# Shaping a minibinder against a Panacea domain protein

The target is an antitoxin SocA-like Panacea domain-containing protein from an unclassified Mesorhizobium, and the sequence shown may be just one domain of it. The binding site spans several helices, nearby loops and the C-terminal tail, mixing hydrophobic patches with polar and charged side chains.

Target sequence: MPYVDSRAIANWFIKRARRDGGRALSNMQLQKLVYFAHGWNMALHRHPLIRDEVQAWEFGPVIPTLYRALAPWGPDPVTQPIDAPRENLEPNERDVLEQVYAAYADYPASTLSSLTHRRGTPWERVFEPGRRGVVIPDNVIADYFSGLAEKR

Starting minibinder, 93 residues: MEVKATLSADGILTIEVDGKPAKVSSSKPGTLHIVIKEDGKKEPILVKVEPDEKKVKVKLPKKAKEVEVKVALNPPDDGDSETITLKVKKKEE

Predicted starting complex, target first:
């Protein structure tokens, strides 16, 4: 399965939120939703979702390619799709995106950020104060979300 | 779609779904998704449901007293999904 551009995944969430009563998501919410989708896709389907790397910033996991694409919105909710490559999502990828939206989209950005900072999270395991842009490896992300996946 | 769920005293959440397809536009059944939220501020648990599964069991932390269960049936093609949300309290046994 080819990996998908993180901007295309963000556009899926932007369009999905519009169908949900005109909801608009912030840059920070989109960063976390795409990150969670990547992690849960690996946990549920044993396959990475996005081709872009995830980095540990002081305020949590960030996908720098997506951050830059969303930067023009500043702190404002993102109400329109951003420029992104056209991607075809597989049915199980769309299913993960729906589950992630249902699970996380009604959380404020502060709550989403807090979830990523907790002990044992991929961010917490790699983050070093004073060190900029440490990559969070896919295997670290996959291990964490796989530990959450049920049928224990 | 009808959904029943129980959370046993030992922390086993059992979810049963009456598998009526919401829409059938192809030979494939709709896709069933389960999201479990404990206490509103903890990491949600996402559960993959195979097409032939009608009952799913999930082990929760023993401290969990109540969870919110969201069950969604997505059609295989374009179409409206059907979602049911339940609050499930732990049994006193």
């Amino acid at each position: 399965m080819p990996y998908v551009d993180s901007r295309a995944i963000a556009n899926w969430f932007i369009k999905r939120a519009r169908r949900d009563g005109g909801r608009a998501l912030s840059n920070m919410q989109l960063q976390k939703l795409v990150y969670f989708a990547h992690g849960w896709n690996m946990a549920l389907h044993r396959h990475p979702l996005i081709r872009d790397e995830v980095q540990a910033w002081e305020f949590g996991p960030v996908i720098p390619t997506l951050y830059r694409a969303l930067a023009p919105w500043g702190p404002d909710p993102v109400t329109q799709p951003i420029d992104a490559p056209r991607e075809n999502l597989e049915p199980n990828e769309r299913d993960v995106l729906e589950q992630v939206y249902a699970a996380y989209a009604d959380y404020p950005a502060s709550t989403l950020s807090s979830l990523t900072h907790r002990r044992g999270t991929p961010w917490e395991r790699v983050f070093e104060p004073g060190r900029r842009g440490v990559v969070i490896p896919d295997n670290v992300i996959a291990d964490y979300f796989s530990g959450l996946a049920e049928k224990r | 779609m009808e959904v029943k769920a129980t959370l046993s005293a030992d922390g086993i959440l059992t979810i049963e779904v009456d598998g009526k397809p919401a829409k059938v536009s192809s030979s494939k059944p709709g896709t069933l998704h389960i999201v479990i939220k404990e206490d509103g501020k903890k990491e949600p648990i996402l559960v993959k449901v195979e097409p032939d599964e009608k009952k799913v069991k999930v082990k929760l932390p023993k401290k969990a007293k109540e969870v919110e269960v969201k069950v969604a049936l997505n059609p295989p093609d374009d179409g409206d999904s059907e979602t049911i949300t339940l609050k499930v309290k732990k049994k006193e046994e």

Structures and outcomes here are all computed, not measured: each effect comes from comparing predicted interfaces. Every round alters the best design so far and is judged against it. Changes always refer to the binder.

## The central strands and their neighbors

What does K42R/I45F, in strand 4 and the loop before it, do to the starting design?

Prediction: The variant is predicted to bind much more weakly, and both changes are dropped. Binder Lys42 only grazes target Tyr107, Leu115 and Arg118, while binder Ile45 brushes target Trp40 and Leu148. The variant has no reliable placement on the target. The larger side chains may be hard to accommodate, but such faint original contacts do not explain the loss.

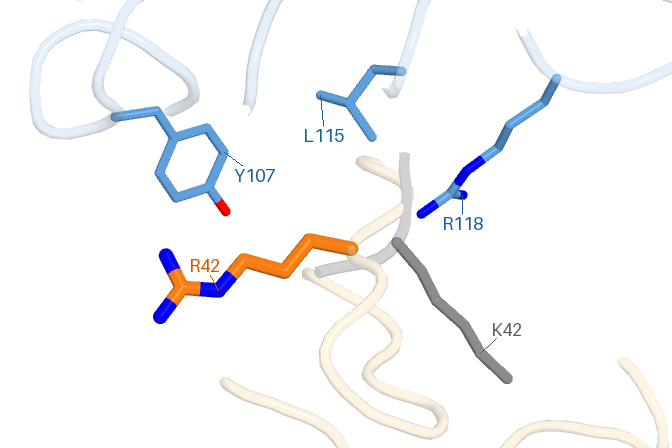
K42R near target Tyr107, Leu115 and Arg118, with the old side chain gray, the new one orange and target residues blue. These views use one predicted model apiece and draw its polar contacts as dashes; the text goes by what most predictions agree on, which may be fewer bonds.

How does H33N/V47Q/E50D, spanning strands 3 and 4 and a loop, compare?

Prediction: Computed binding goes down, so the starting design stays. Binder His33 hydrogen-bonds to target Asp95 and rests against Asp95 and Gln99; the smaller Asn33 retains only the Gln99 contact. Binder Gln47 keeps valine's backbone hydrogen bond to target Gln99 but loses the packing with Lys151. Binder position 50 makes no lasting contact either way. The binder also shifts, gaining contacts with target Tyr107 but losing others with Asp106, Tyr104 and Lys151, so no single change can be blamed.

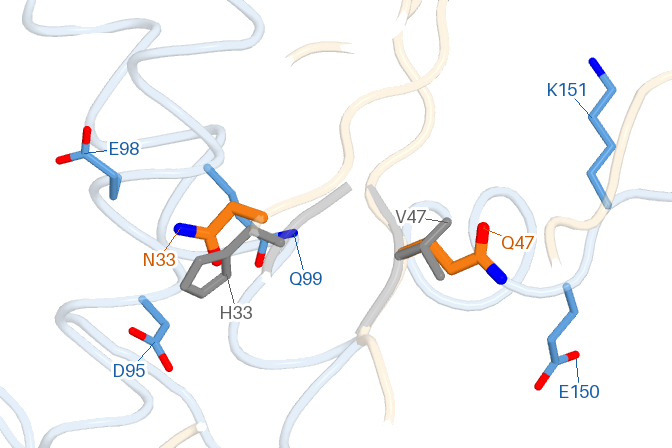
H33N and V47Q with target Asp95, Gln99 and Lys151.

What follows from H33Y/L46T/E53D in the same region?

Prediction: Predicted affinity is far lower, and the changes are discarded. Besides replacing His33, they remove binder Leu46 from its seat against target Trp40, Gln99 and Val100, and shorten binder Glu53, which forms a salt bridge with target Lys151. The model cannot settle on a bound arrangement. Small, polar threonine plausibly covers the hydrophobic patch poorly, though the other changes may contribute.

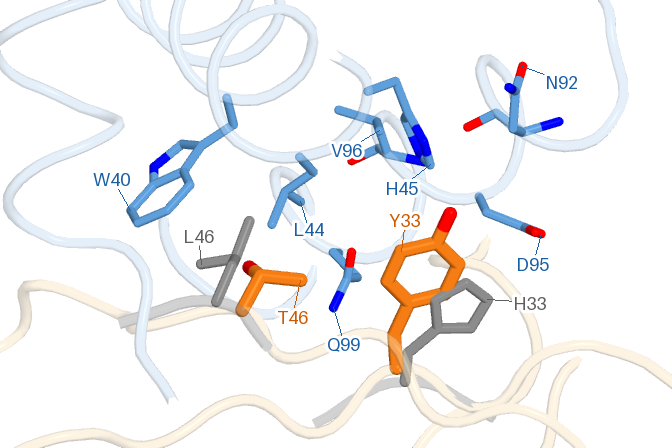
L46T and H33Y overlaid on the earlier pose, near target Trp40, Asp95 and Gln99.

How does the binder take I45V/K48Q/V56A, on strands 4 and 5?

Prediction: The modelled interaction gets much weaker, leaving the starting design in place. Binder Lys48 lies against target His45 and hydrogen-bonds through its backbone to target Lys151, which binder Val56 also touches. No dependable complex emerges. Trimming Ile45 and Val56 removes hydrophobic bulk, which might loosen the interface or the binder's own fold.

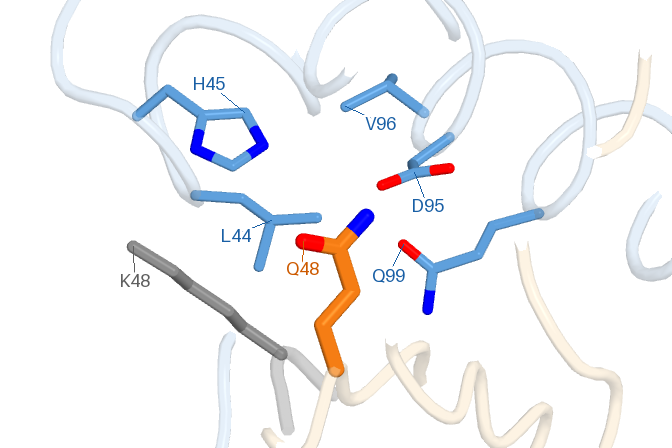
K48Q overlaid on the earlier pose, beside target Leu44 and His45.

## Strand 3, strand 4 and the target's tail

What happens with I34E/K37E/K41R, in strand 3 and the loop after it?

Prediction: This design is predicted to bind worse and is set aside. Binder Lys37 forms a salt bridge with target Asp106, hydrogen-bonds to the Ala103 backbone and leans on Ala103 and Tyr107. Glu37 does none of this, merely skimming target Arg118. Binder Arg41 presses against that same arginine, pairing like charges where Lys41 made a backbone hydrogen bond. In the shifted pose, binder Glu34, whose isoleucine predecessor grazed target Gln99, hydrogen-bonds to Tyr107, while binder Val35 leaves Gln99 and Ala103. The new contacts apparently do not repay the losses.

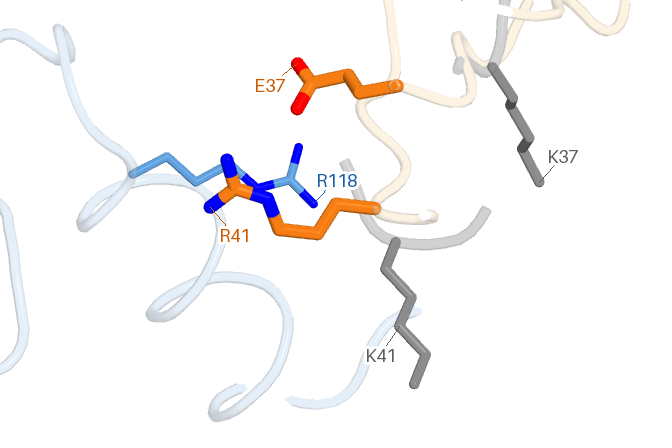
K37E and K41R near target Arg118, with the old binder overlaid on the new pose.

What is the effect of V47Q/E66K, on strands 4 and 6?

Prediction: Computed binding falls steeply, and the pair is not kept. Binder Val47 contacts target Gln99 and Lys151, whereas binder Glu66 has no persistent partner. The variant's position on the target is uncertain, so the contacts cannot show what goes missing.

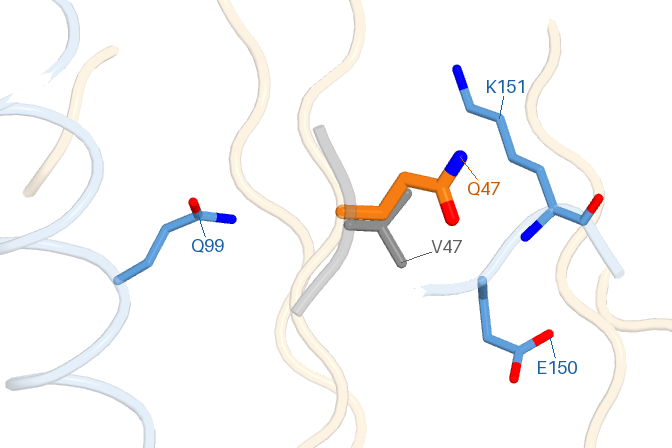
V47Q overlaid on the earlier pose, near target Gln99, Glu150 and Lys151.

Where does K37E/E53Q/K59R, from strand 3 to strand 5, leave the design?

Prediction: It is predicted to bind far more weakly, so the starting design remains. No trustworthy pose is found. Reversing the charge of binder Lys37 and neutralizing Glu53 removes the partners of target Asp106 and Lys151, a plausible double cost. Binder Lys59, which lies along target Arg152, stays positive as arginine, but its share is unknown.

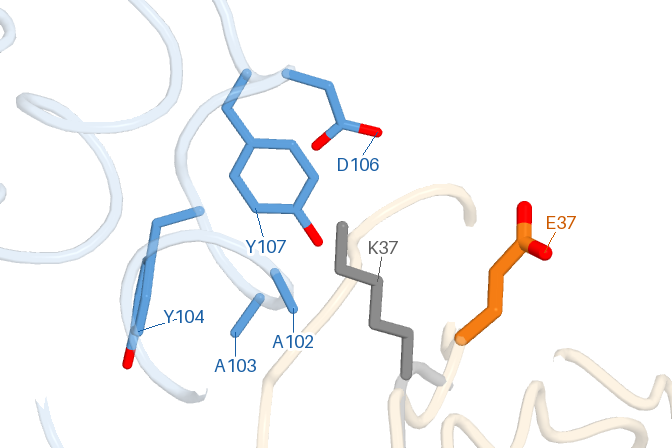
K37E overlaid on the earlier pose, near target Ala103, Asp106 and Tyr107.

How does K37Y/K42Q/K59Y, replacing lysines with neutral residues, fare?

Prediction: Predicted affinity drops sharply, and these changes are left behind. The model gives no clear docking arrangement. Tyrosine at binder position 37 could in principle pack with target Tyr107, but it cannot supply a positive charge to Asp106.

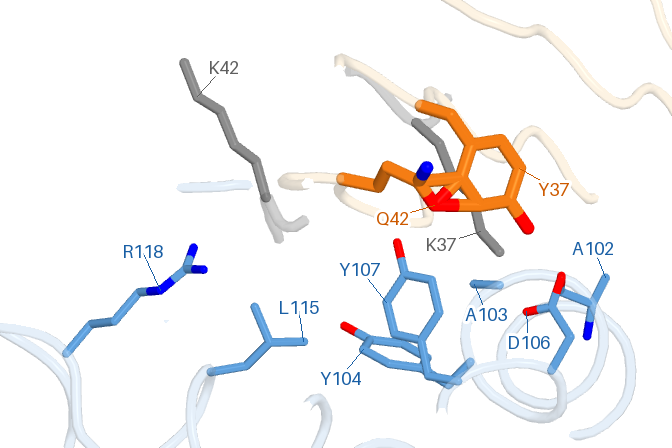
K37Y and K42Q overlaid on the earlier pose, near target Asp106, Tyr107 and Arg118.

And K42Q/K59Y, with Lys37 left in place?

Prediction: The modelled interaction is weaker than the starting design's, which still stands. Binder Gln42 gains a hydrogen bond to target Tyr107. Binder Tyr59 keeps the packing with target Arg152, hydrogen-bonds to it, and pairs backbones with Glu150. However, binder Lys37 loses its salt bridge to target Asp106, which may offset those gains. This variant differs from the previous one only at position 37, so K37Y accounts for that round's deeper predicted loss.

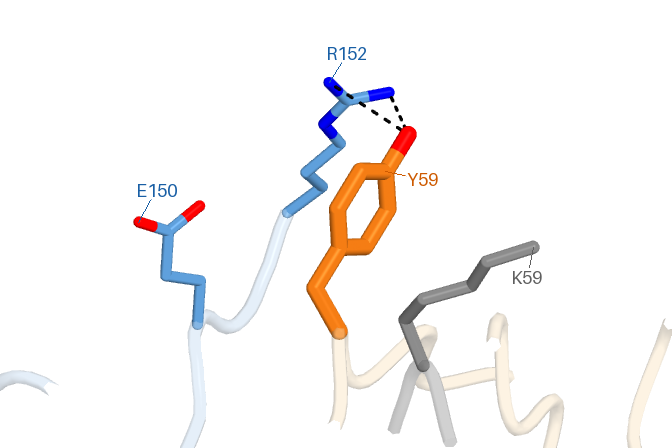
K59Y beside target Glu150 and Arg152.

## The hydrophobic patch and its polar rim

What comes of L46V/E53D/V58Y, across strands 4 and 5?

Prediction: The design is predicted to bind much worse and goes no further. It has no well-defined pose. Valine is hydrophobic but may be too short to replace binder Leu46 against target Trp40 and Val100, and Asp53 may struggle to reach target Lys151. Binder Val58, which only skims target Glu150, also grows considerably, leaving the cause unresolved.

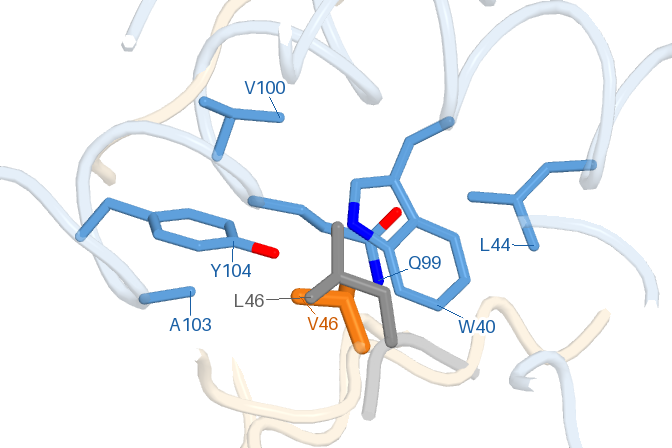
L46V overlaid on the earlier pose, near target Trp40, Gln99 and Val100.

What about the aromatic pair G40Y/L46F, in a loop and strand 4?

Prediction: Computed binding goes down by a wide margin, and neither change is adopted. Again the complex is poorly determined. Phenylalanine may crowd the patch that binder Leu46 covers. Binder Gly40 scarcely meets target Tyr107, but its loop may need glycine's flexibility.

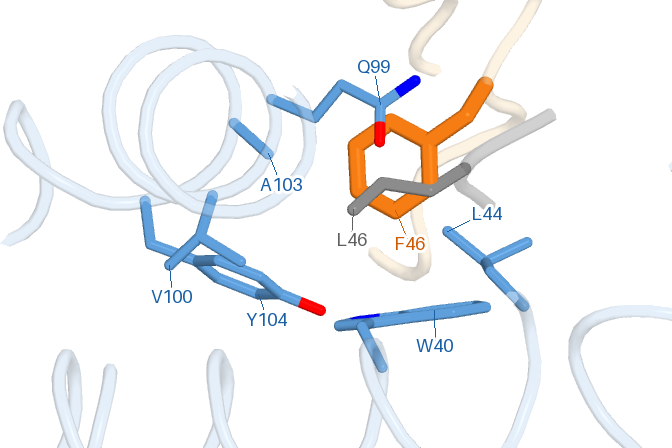
L46F near target Trp40, Gln99 and Val100.

How does H33N/E38L, both on strand 3, turn out?

Prediction: This variant is predicted to bind more tightly and becomes the best design so far. Binder Asn33 lacks histidine's hydrogen bond to target Asp95 but still nestles against Asp95 and Gln99. Neither Glu38 nor Leu38 holds a target contact. The gains appear elsewhere: binder Lys41 settles against target Tyr107 and Thr111, and binder Asp78 forms a salt bridge with target Arg94. The benefit therefore seems indirect, and since H33N also appeared in a losing combination, asparagine cannot simply take the credit.

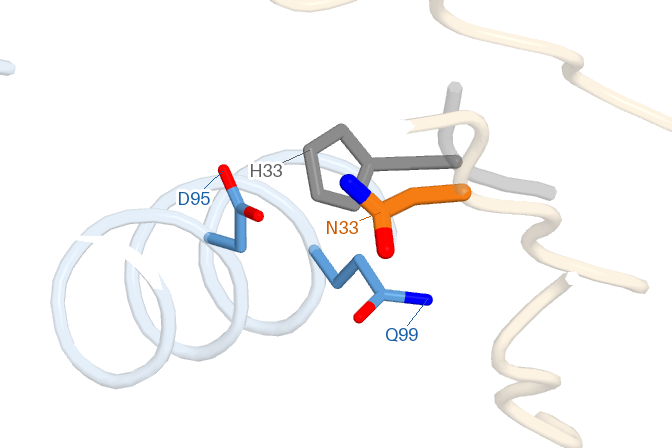
H33N beside target Asp95 and Gln99.

## Strand 4 and the loop leading into it

With H33N/E38L carried forward, what does I12Y/E43D/P44Q do?

Prediction: Predicted affinity is much lower, and the changes are rejected. Binder Glu43 hydrogen-bonds to target Tyr104 and Tyr144 and lies against Tyr104 and Leu148. Binder Pro44 sits on target Ala103 and Tyr104, and Ile12, on strand 2, touches target Arg152. The variant cannot be placed with confidence. Aspartate may fall short of the tyrosines, and losing proline may slacken the loop.

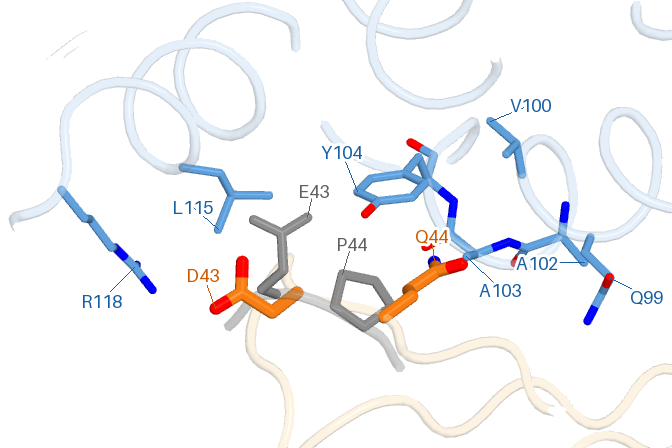
E43D and P44Q overlaid on the earlier pose, near target Ala103, Tyr104 and Leu115.

What results from the smaller residues of E43G/V47A?

Prediction: The modelled interaction gets far weaker, so the H33N/E38L design stays. Binder Gly43 loses both tyrosine hydrogen bonds and the packing, only brushing target Leu115. Binder Ala47 keeps the backbone bond to target Gln99 but no longer reaches Lys151. Binder Ile12 and Lys41 also lose their packing. Side-chain reach appears to matter, although the two changes cannot be separated.

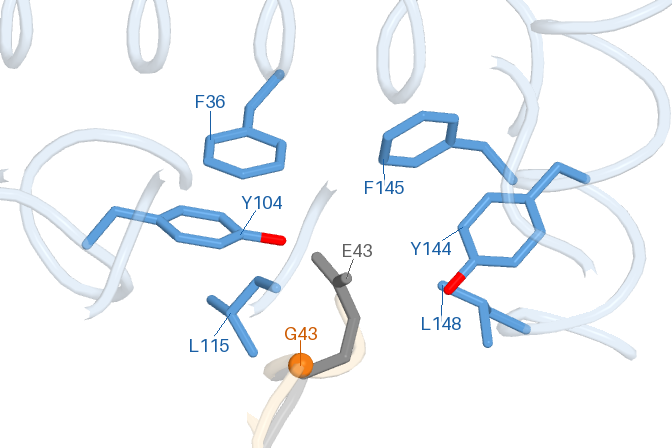
E43G near target Tyr104, Leu115, Tyr144 and Leu148.

What does V47Q/E66K/P75I, on strands 4 and 6, bring?

Prediction: Computed binding goes up, and all three changes are kept. Binder Gln47 preserves valine's contacts with target Gln99 and Lys151 and adds a hydrogen bond to the Ala149 backbone. Binder Lys48 gains one to the target Leu44 backbone, while binder Ile12, Lys70 and Asp78 lose contacts with target Arg152, Ala102 and Arg94, respectively. Binder positions 66 and 75 have no stable contact before or after. V47Q/E66K was predicted to bind far worse on the starting design, so the difference lies with P75I, the inherited H33N/E38L, or both.

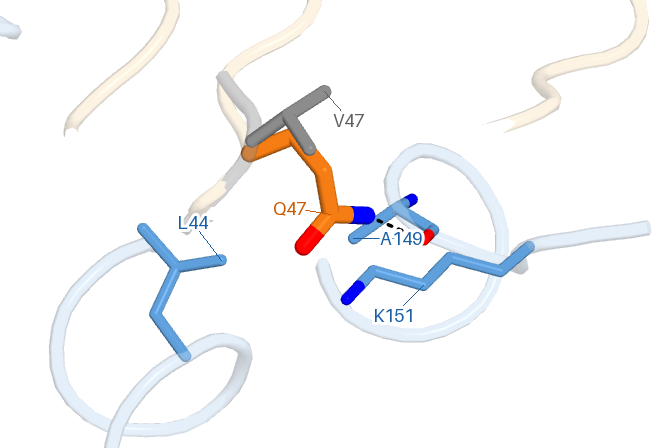
V47Q with target Leu44, Ala149 and Lys151.

## What this target wants

The best design overall carries H33N/E38L/V47Q/E66K/P75I. It has a confidently modelled interface and is predicted to bind much more tightly than the start.

Final sequence: MEVKATLSADGILTIEVDGKPAKVSSSKPGTLNIVIKLDGKKEPILQKVEPDEKKVKVKLPKKAKKVEVKVALNIPDDGDSETITLKVKKKEE

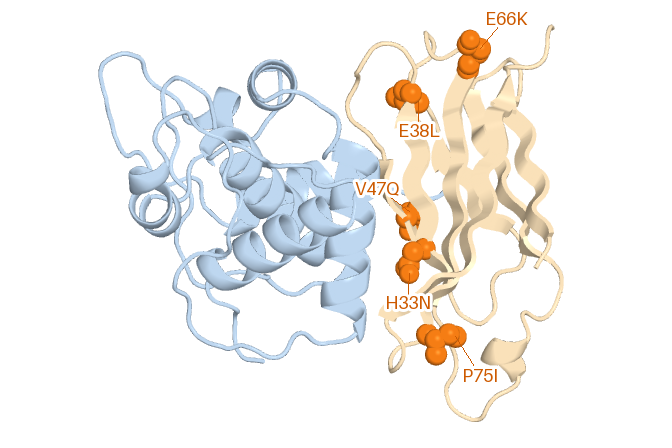
The final complex, with the target pale blue, the binder pale orange and side chains that differ from the start as orange spheres.

The predictions favor a hydrophobic center with well-matched polar edges. Binder Leu46 covers target Trp40 and Val100, and every variant with threonine, valine or phenylalanine there fares badly, though always alongside other changes. Binder Val35 and Pro44 add compact packing over target Ala103.

Around that center, the models favor positive Lys37 facing target Asp106, negative Glu53 facing Lys151, and Glu43 long enough to reach Tyr104 and Tyr144. Polar binder Thr31 and Asn33 both hydrogen-bond to target Asp95 in the final model. Binder Gln47, Lys48, Val56, Lys57 and Lys59 hold the target's tail, although the value of Asn33 and Gln47 depends on the surrounding sequence.

The predictions argue against tyrosine at binder position 37 and, less directly, against an acid there, shortening Glu43 or Glu53, or crowding target Arg118 with another arginine. They favor judging the interface as a whole, since added hydrogen bonds can accompany weaker predicted binding.